# A nanobody against a cadherin domain of human Fat 4

The target is a cadherin domain from human Protocadherin Fat 4. The site spans several of its beta strands and the adjoining loops.

Target sequence: SLNSYSTSLMENLPVGSTVLVFNVTDADDGINSQLTYSIASGDSLGQFTVDKNGVLKVLKALDRESQSFYNLVVQVHDLPQIPASRFTSTAQVSIILLDVNDNPPTF

Starting nanobody: QVQLQESGGGLVQAGGSLRLSCAVSGSISKFLREDWYRQAPGKQRELVASLDIDGHAAYADSVKGRFTITRDNAKNTVYLQMNSLKPEDTAVYYCHAEGNIGLYSPDEAHYWGQGTQVTVSS

This is the structural model for those sequences.
């Protein structure tokens, strides 16, 4: 099962930076060999990604003036080899971008 | 149980320097981010410097070029070197760490120290 989270990031966090790591203790049947992660909603511009190890990362440069808040829904699916056990768990991740203001006006 | 303890605050004249330390103790040895916040009287708490798990540091514009955040993994301590201090840097400085967010224990993801006073005078 997954819960909700909140984190604050400076908006100039580089692409590829770690936002958080999902610590999934899926030991219900002890035979799961792989988990699959997806961002189901909350990121219409595709600013984030979750890798195969459950690491949520910045995929595109963040811009607080474009969007200062994200409420991501992340799904975790197990792929059990025994038919008796299959489930999907969800987490809500609230991301607040904090102002660094390193974009001076251009002419 | 994770505990953060700040030290190194005090009174300093404008133009001076201080180094704040945040000693980390407890069962968690790795954090997603370790940060310094500050809160001046009558103002909202603001993030001043952040050091992520990948070693990337970021700073608020008001301190960029004057403050440096570093980590000594052997001592499990985070430092904030503050140079060229100004009276507007006067605030209580708080150490903050964000743990790996456990799917079952979200309340234990954010750890705060008690704060250390920094006062910059002429």
């Amino acid at each position: 099962s997954l819960n909700s989270y909140s984190t604050s990031l400076m908006e100039n966090l580089p692409v590829g930076s770690t936002v958080l790591v999902f610590n999934v203790t899926d030991a219900d049947d002890g035979i799961n060999s792989q988990l699959t992660y997806s961002i189901a909603s909350g990121d219409s511009l595709g600013q984030f990604t979750v890798d195969k190890n459950g690491v949520l990362k910045v995929l595109k440069a963040l811009d607080r003036e474009s969007q200062s808040f994200y409420n991501l829904v992340v799904q975790v699916h197990d792929l059990p080899q025994i038919p008796a056990s299959r489930f999907t768990s969800t987490a809500q991740v609230s991301i607040i971008l904090l102002d660094v203001n390193d974009n001076p006006p251009t002419f | 149980q994770v505990q953060l303890q700040e030290s190194g605050g005090g009174l300093v004249q404008a133009g001076g320097s201080l180094r704040l330390s945040c000693a980390v103790s407890g069962s968690i040895s790795k954090f997603l981010r370790e940060d310094w916040y500050r809160q001046a009287p009558g103002k909202q708490r603001e993030l001043v410097a952040s050091l992520d798990i990948d070693g990337h540091a970021a700073y608020a514009d008001s301190v960029k070029g004057r403050f440096t955040i570093t980590r000594d993994n052997a001592k499990n301590t985070v430092y904030l070197q503050m140079n060229s201090l100004k009276p507007e840097d006067t605030a209580v400085y708080y150490c903050h760490a964000e743990g790996n967010i456990g799917l079952y224990s979200p309340d234990e993801a954010h750890y705060w120290g008690q704060g250390t006073q920094v006062t910059v005078s002429s």

All structures and binding outcomes here come from calculation, and none has been measured. Each variant is built on and compared with the baseline, the best design up to that point. Residues are numbered sequentially along each chain, without an antibody numbering scheme, and belong to the nanobody unless marked as the target's.

## CDR1, CDR2 and the base of CDR3

What does Y59L do in CDR2?

Prediction: The edit is predicted to be harmless but no improvement, so the baseline stays. Tyrosine only grazes target M10 and V100, and leucine grazes target M10 and N12, suggesting that neither side chain contributes much.

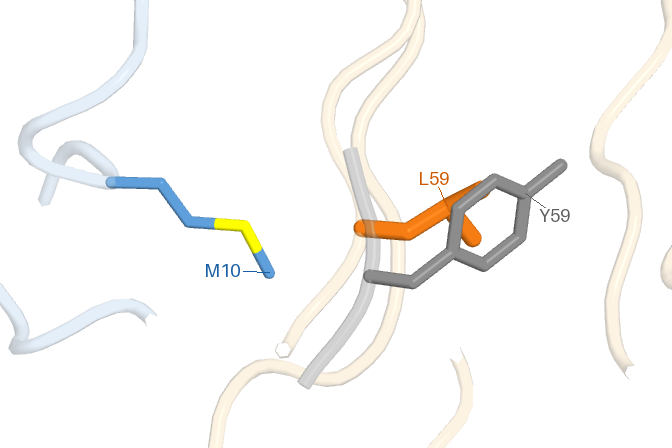
Y59L beside target M10, with the old side chain gray, the new one orange and the target blue. In every panel, a dashed line is a polar contact in that particular model; the discussion ignores those that don't recur across predictions.

How does L32I fare in CDR1?

Prediction: The calculation favors it, and it enters the baseline. Both isomers rest against target L20 and V21. Elsewhere, D52 gains a hydrogen bond to the target T18 backbone, A58 reaches target L13 and N100 meets target N23, while R33 leaves target L9. Branching nearer the backbone may subtly reseat the loops.

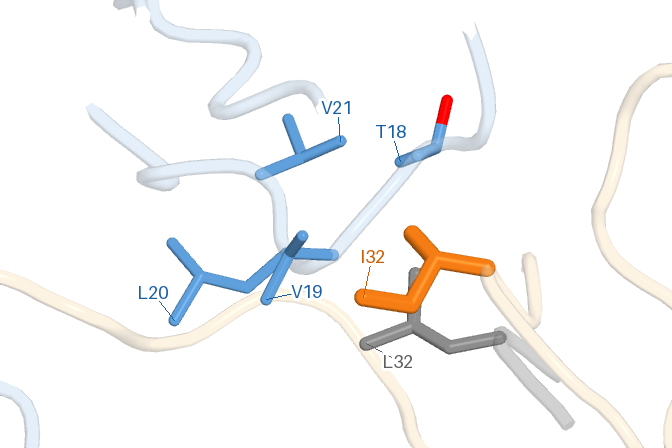
L32I with target T18, V19, L20 and V21.

What follows from pairing I53L in CDR2 with E98Y in CDR3?

Prediction: The pair is expected to hurt and is dropped. In the baseline, I53 just brushes target T18, whereas E98 hydrogen-bonds to target Y5 and T7. The variant cannot be placed reliably on the target. Losing a carboxylate suited to those hydroxyl groups is a plausible cause, though the edits are not separated.

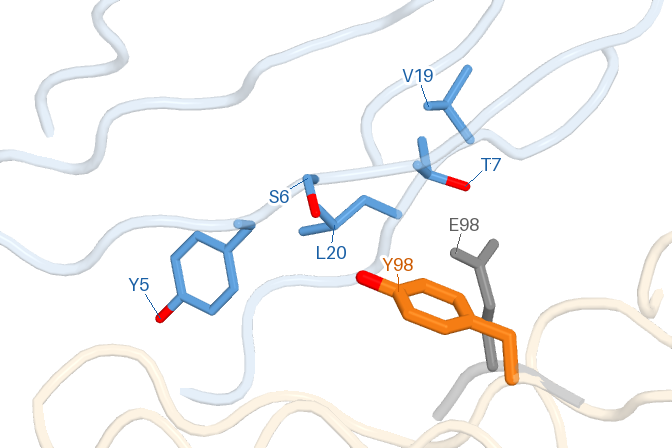
E98Y with target Y5, S6, T7, V19 and L20.

What about A58L in CDR2 together with E98S?

Prediction: This variant is strongly disfavored by the calculation and is discarded. No dependable complex emerges, so only the old contacts offer clues. A58 fits against target M10, N12 and L13, where leucine may be too large, and serine may be too short to reach target Y5 and T7. Either edit could be responsible.

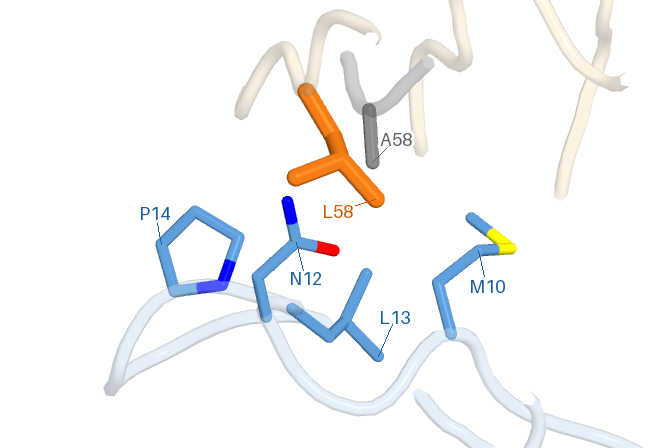
A58L among target M10, N12, L13 and P14.

What happens with R33Q in CDR1?

Prediction: It is predicted to be very harmful, and arginine stays. R33 hydrogen-bonds to target T7 and to the backbone of target T18 and V19. With glutamine, the binding arrangement becomes uncertain. A shorter, neutral amide probably cannot span these partners as arginine's several donors do.

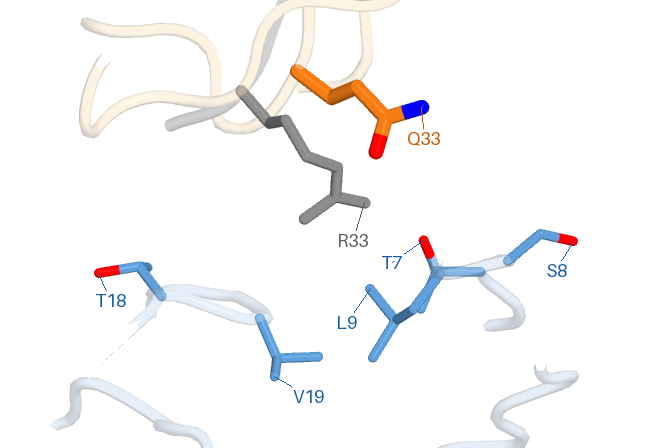
R33Q with target T7, S8, L9, T18 and V19.

## The CDR3 loop and the flank of CDR2

How do Y59T in CDR2 and L103N in CDR3 fare together?

Prediction: They are expected neither to help nor to hurt, and neither is kept. Position 59 holds its hydrogen bond to target N12, which uses the nanobody's backbone. L103 lies against target F22, V24 and V76 and pairs backbones with target N23, while asparagine merely skims that last residue. N100 and I101 also lose some packing. The contacts do not explain why these losses cost so little.

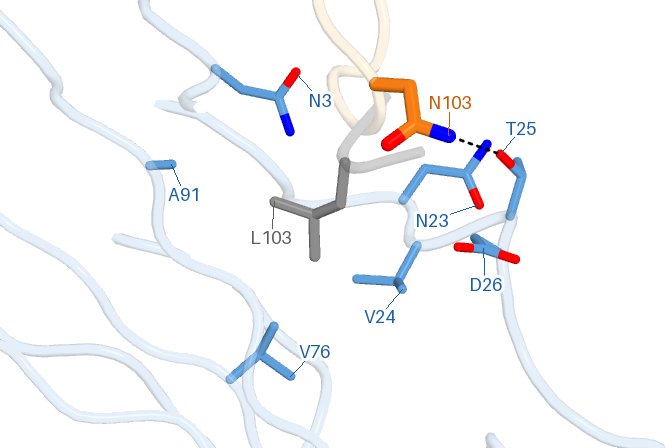
L103N near target N23, V24, V76 and A91.

What does S105K do in CDR3?

Prediction: The calculation is indifferent, so serine remains. It has no lasting target contact, and lysine makes only glancing contact with target D26. Although I32 picks up target T18, the added charge seems too loosely engaged to matter.

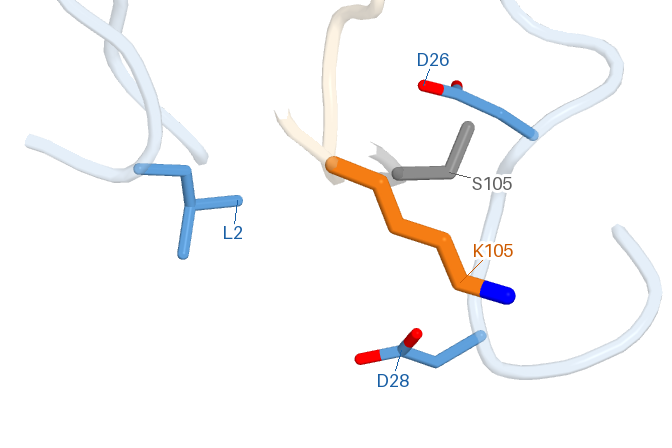
S105K near target L2, D26 and D28.

What is the effect of N100S in the same loop?

Prediction: This edit is expected to help and joins the baseline. Asparagine touches target V21 and N23, while serine keeps only the former. I32 gains packing against target T18, and framework E46 comes near the like-charged target D102. A smaller side chain may let the loop settle more comfortably, but the contacts give no clear reason.

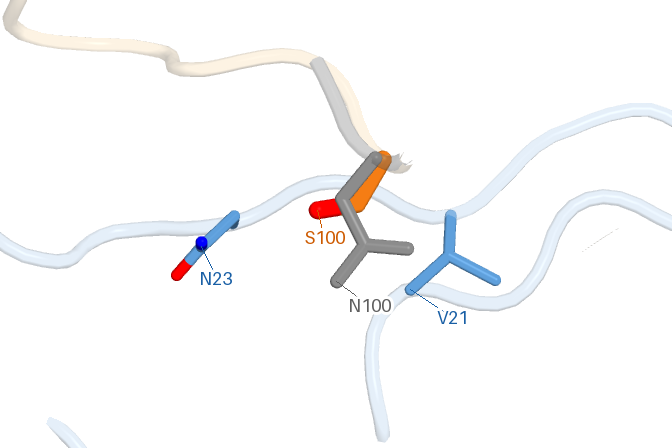
N100S beside target V21 and N23.

How does the neighboring edit I101V compare?

Prediction: It is predicted to be neutral and is not adopted. Like isoleucine, valine sits against target Y5, L20 and F22 and forms backbone hydrogen bonds with target V21 and N23. Target Y5 gains a bond to the G102 backbone but loses contacts with E98, A109 and H110. The smaller branched side chain appears adequate in this setting.

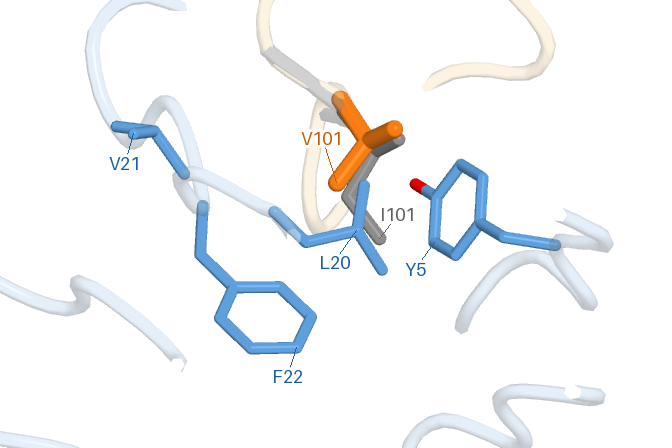
I101V with target Y5, L20, V21 and F22.

What comes of combining Y59F and L103F?

Prediction: The combination is favored by the calculation, and both edits are carried forward. F59 retains the backbone bond to target N12. At 103, phenylalanine keeps target F22 and V76 and adds target Y37, S89, T90 and A91, giving up target V24 and backbone bonds to target N3 and N23. Y104 gains target A27, while I101 loses target L20. The larger ring plausibly fills this partly hydrophobic patch better, although neither edit is tested alone.

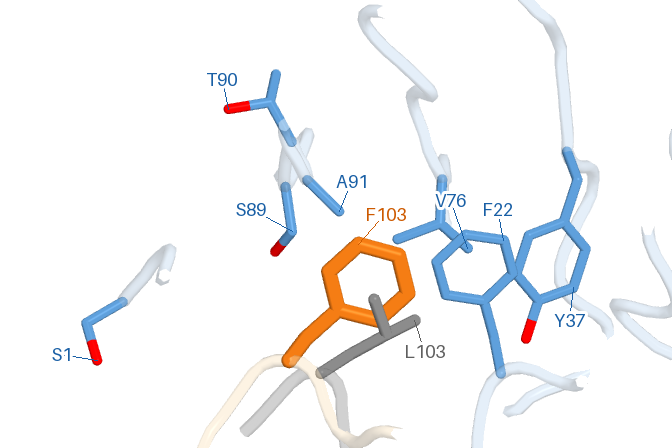
L103F among target F22, Y37, V76, S89, T90 and A91.

## Around target Y5 and T7

What does A109M do in CDR3?

Prediction: Little change in binding is expected, and alanine stays. Methionine preserves alanine's contact with target Y5 and extends to target L20. The G102 backbone gains bonds to target N3 and Y5, but R33 loses its bond to target T18 and H110 its packing on target Y5. These shifts may cancel out.

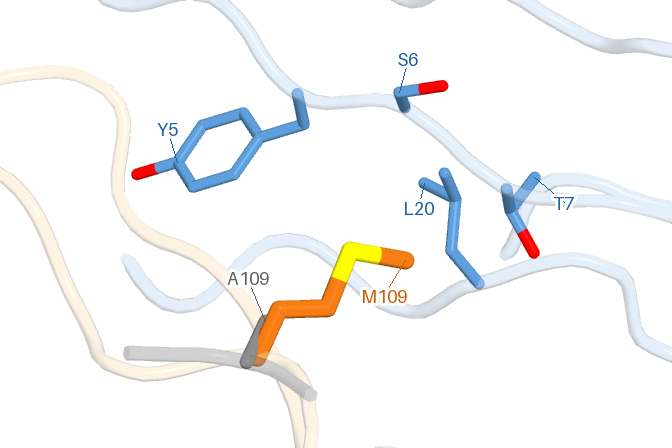
A109M with target Y5, S6, T7 and L20.

How does E98K fare at the base of CDR3?

Prediction: It is expected to hurt badly and is rejected. Glutamate can accept hydrogen bonds from target Y5 and T7, whereas lysine reverses the charge and can only donate. As in both earlier variants that replace E98, no trustworthy complex results, which points to a need for the carboxylate.

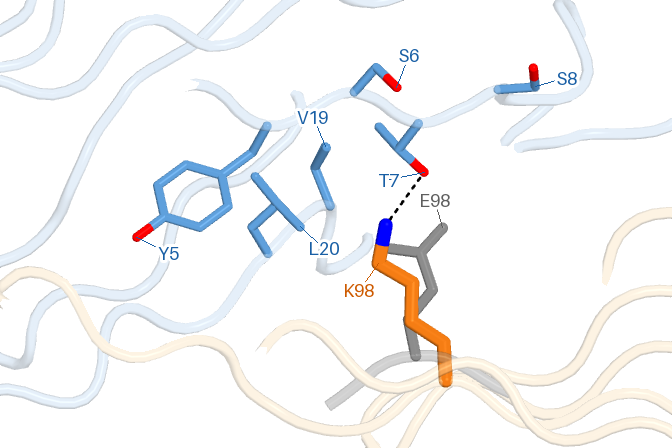
E98K with target Y5, S6, T7 and S8.

What happens with R33S in CDR1?

Prediction: The calculation heavily disfavors it, leaving the baseline unchanged. The variant finds no well-defined position on the target. Serine is presumably too short to replace arginine's bonds to target T7, T18 and V19, consistent with the glutamine result.

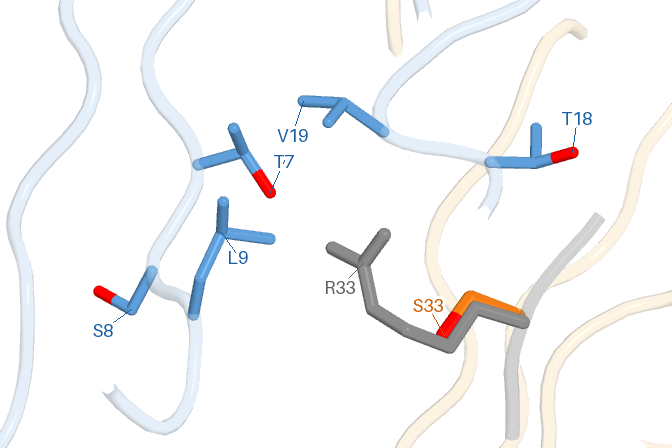
R33S, laid onto the earlier design's pose, with target T7, S8, T18 and V19.

## CDR2 and the middle of CDR3

What is the effect of F59E in CDR2?

Prediction: The edit is predicted to be harmless, without benefit, so F59 remains. The backbone bond to target N12 survives. In the framework, Q44 gains contact with target N103 and D61 loses a backbone bond to target V100. Tolerance of such different side chains suggests that position 59 works mainly through its backbone.

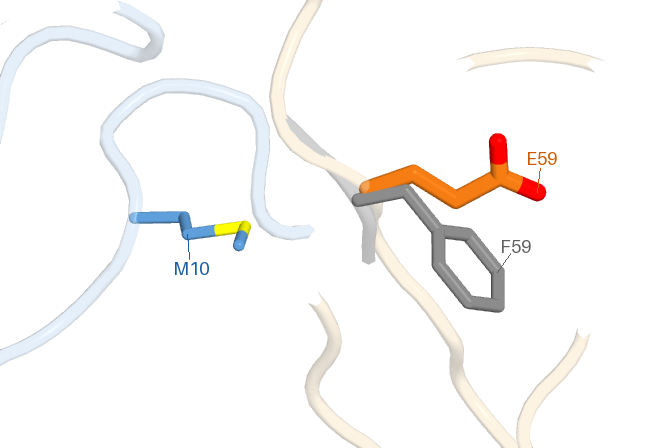
F59E beside target M10.

What does D52M do in the same loop?

Prediction: It is predicted to be helpful and becomes part of the baseline. Aspartate's hydrogen bond to the target T18 backbone gives way to methionine packing against target L13. Target T18 changes partners, losing I32 and R33 while gaining contact with I53 and hydrogen bonds with D54. R33 also releases target V19. A flexible nonpolar side chain probably suits the nearby leucine, and it may avoid the cost of burying a charge.

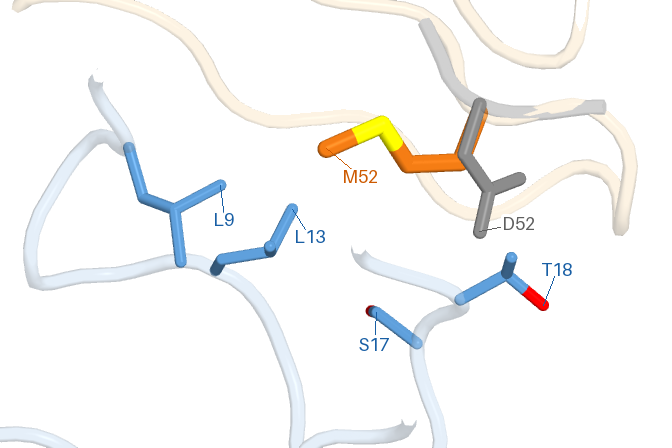
D52M with target L9, L13, S17 and T18.

How does H56Y in CDR2 fare alongside I101V in CDR3?

Prediction: Together they are expected to hurt greatly, and both are dropped. Histidine contacts target P14 and S17, but tyrosine keeps only the proline. V101 retains its backbone bonds and its packing on target Y5 and L20, yet loses target F22. D54 loses its bond to the target T18 backbone, and A58 leaves target N12 and L13. Since I101V alone is neutral on an earlier baseline, the bulkier tyrosine may be displacing CDR2, though valine could matter more in its new surroundings.

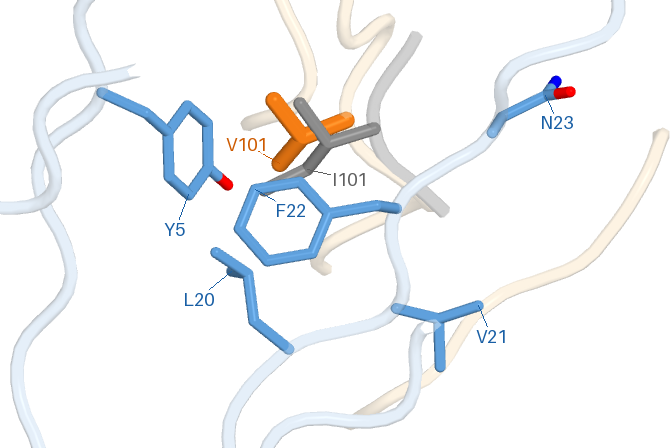
I101V with target Y5, L20, V21, F22 and N23.

## The whole interface

The best design carries L32I, D52M, Y59F, N100S and L103F. The calculation strongly favors it over the starting nanobody and models its interface with confidence.

Final sequence: QVQLQESGGGLVQAGGSLRLSCAVSGSISKFIREDWYRQAPGKQRELVASLMIDGHAAFADSVKGRFTITRDNAKNTVYLQMNSLKPEDTAVYYCHAEGSIGFYSPDEAHYWGQGTQVTVSS

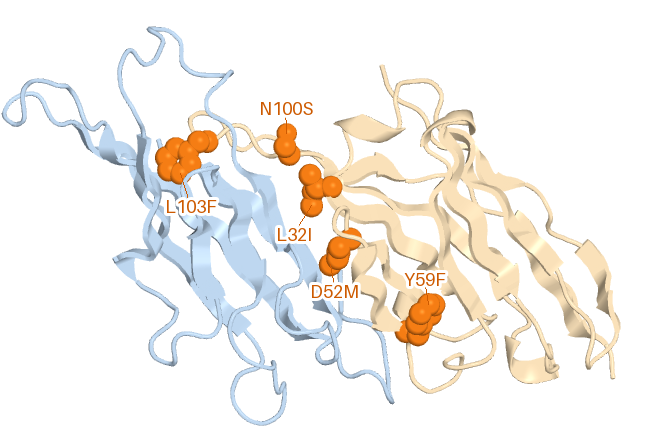
The final complex, with the target pale blue, the nanobody pale orange and the side chains that differ from the start as orange spheres.

The predictions favor a binder with arginine at 33 and glutamate at 98, long charged side chains that hydrogen-bond around target T7. In CDR3, they favor a small serine at 100, a branched hydrophobic residue at 101 whose backbone pairs with target V21 and N23, and probably an aromatic ring at 103 against target F22, Y37 and V76. Isoleucine is preferred at 32 beside target V21, and methionine at 52 beside target L13, with D54 supplying hydrogen bonds to target T18.

Positions 59, 105 and 109 tolerate the replacements tried. The predictions argue most clearly against replacing R33 or E98. On the less certain evidence of paired edits, they also discourage added bulk at A58 or H56, where CDR2 lies close to the target.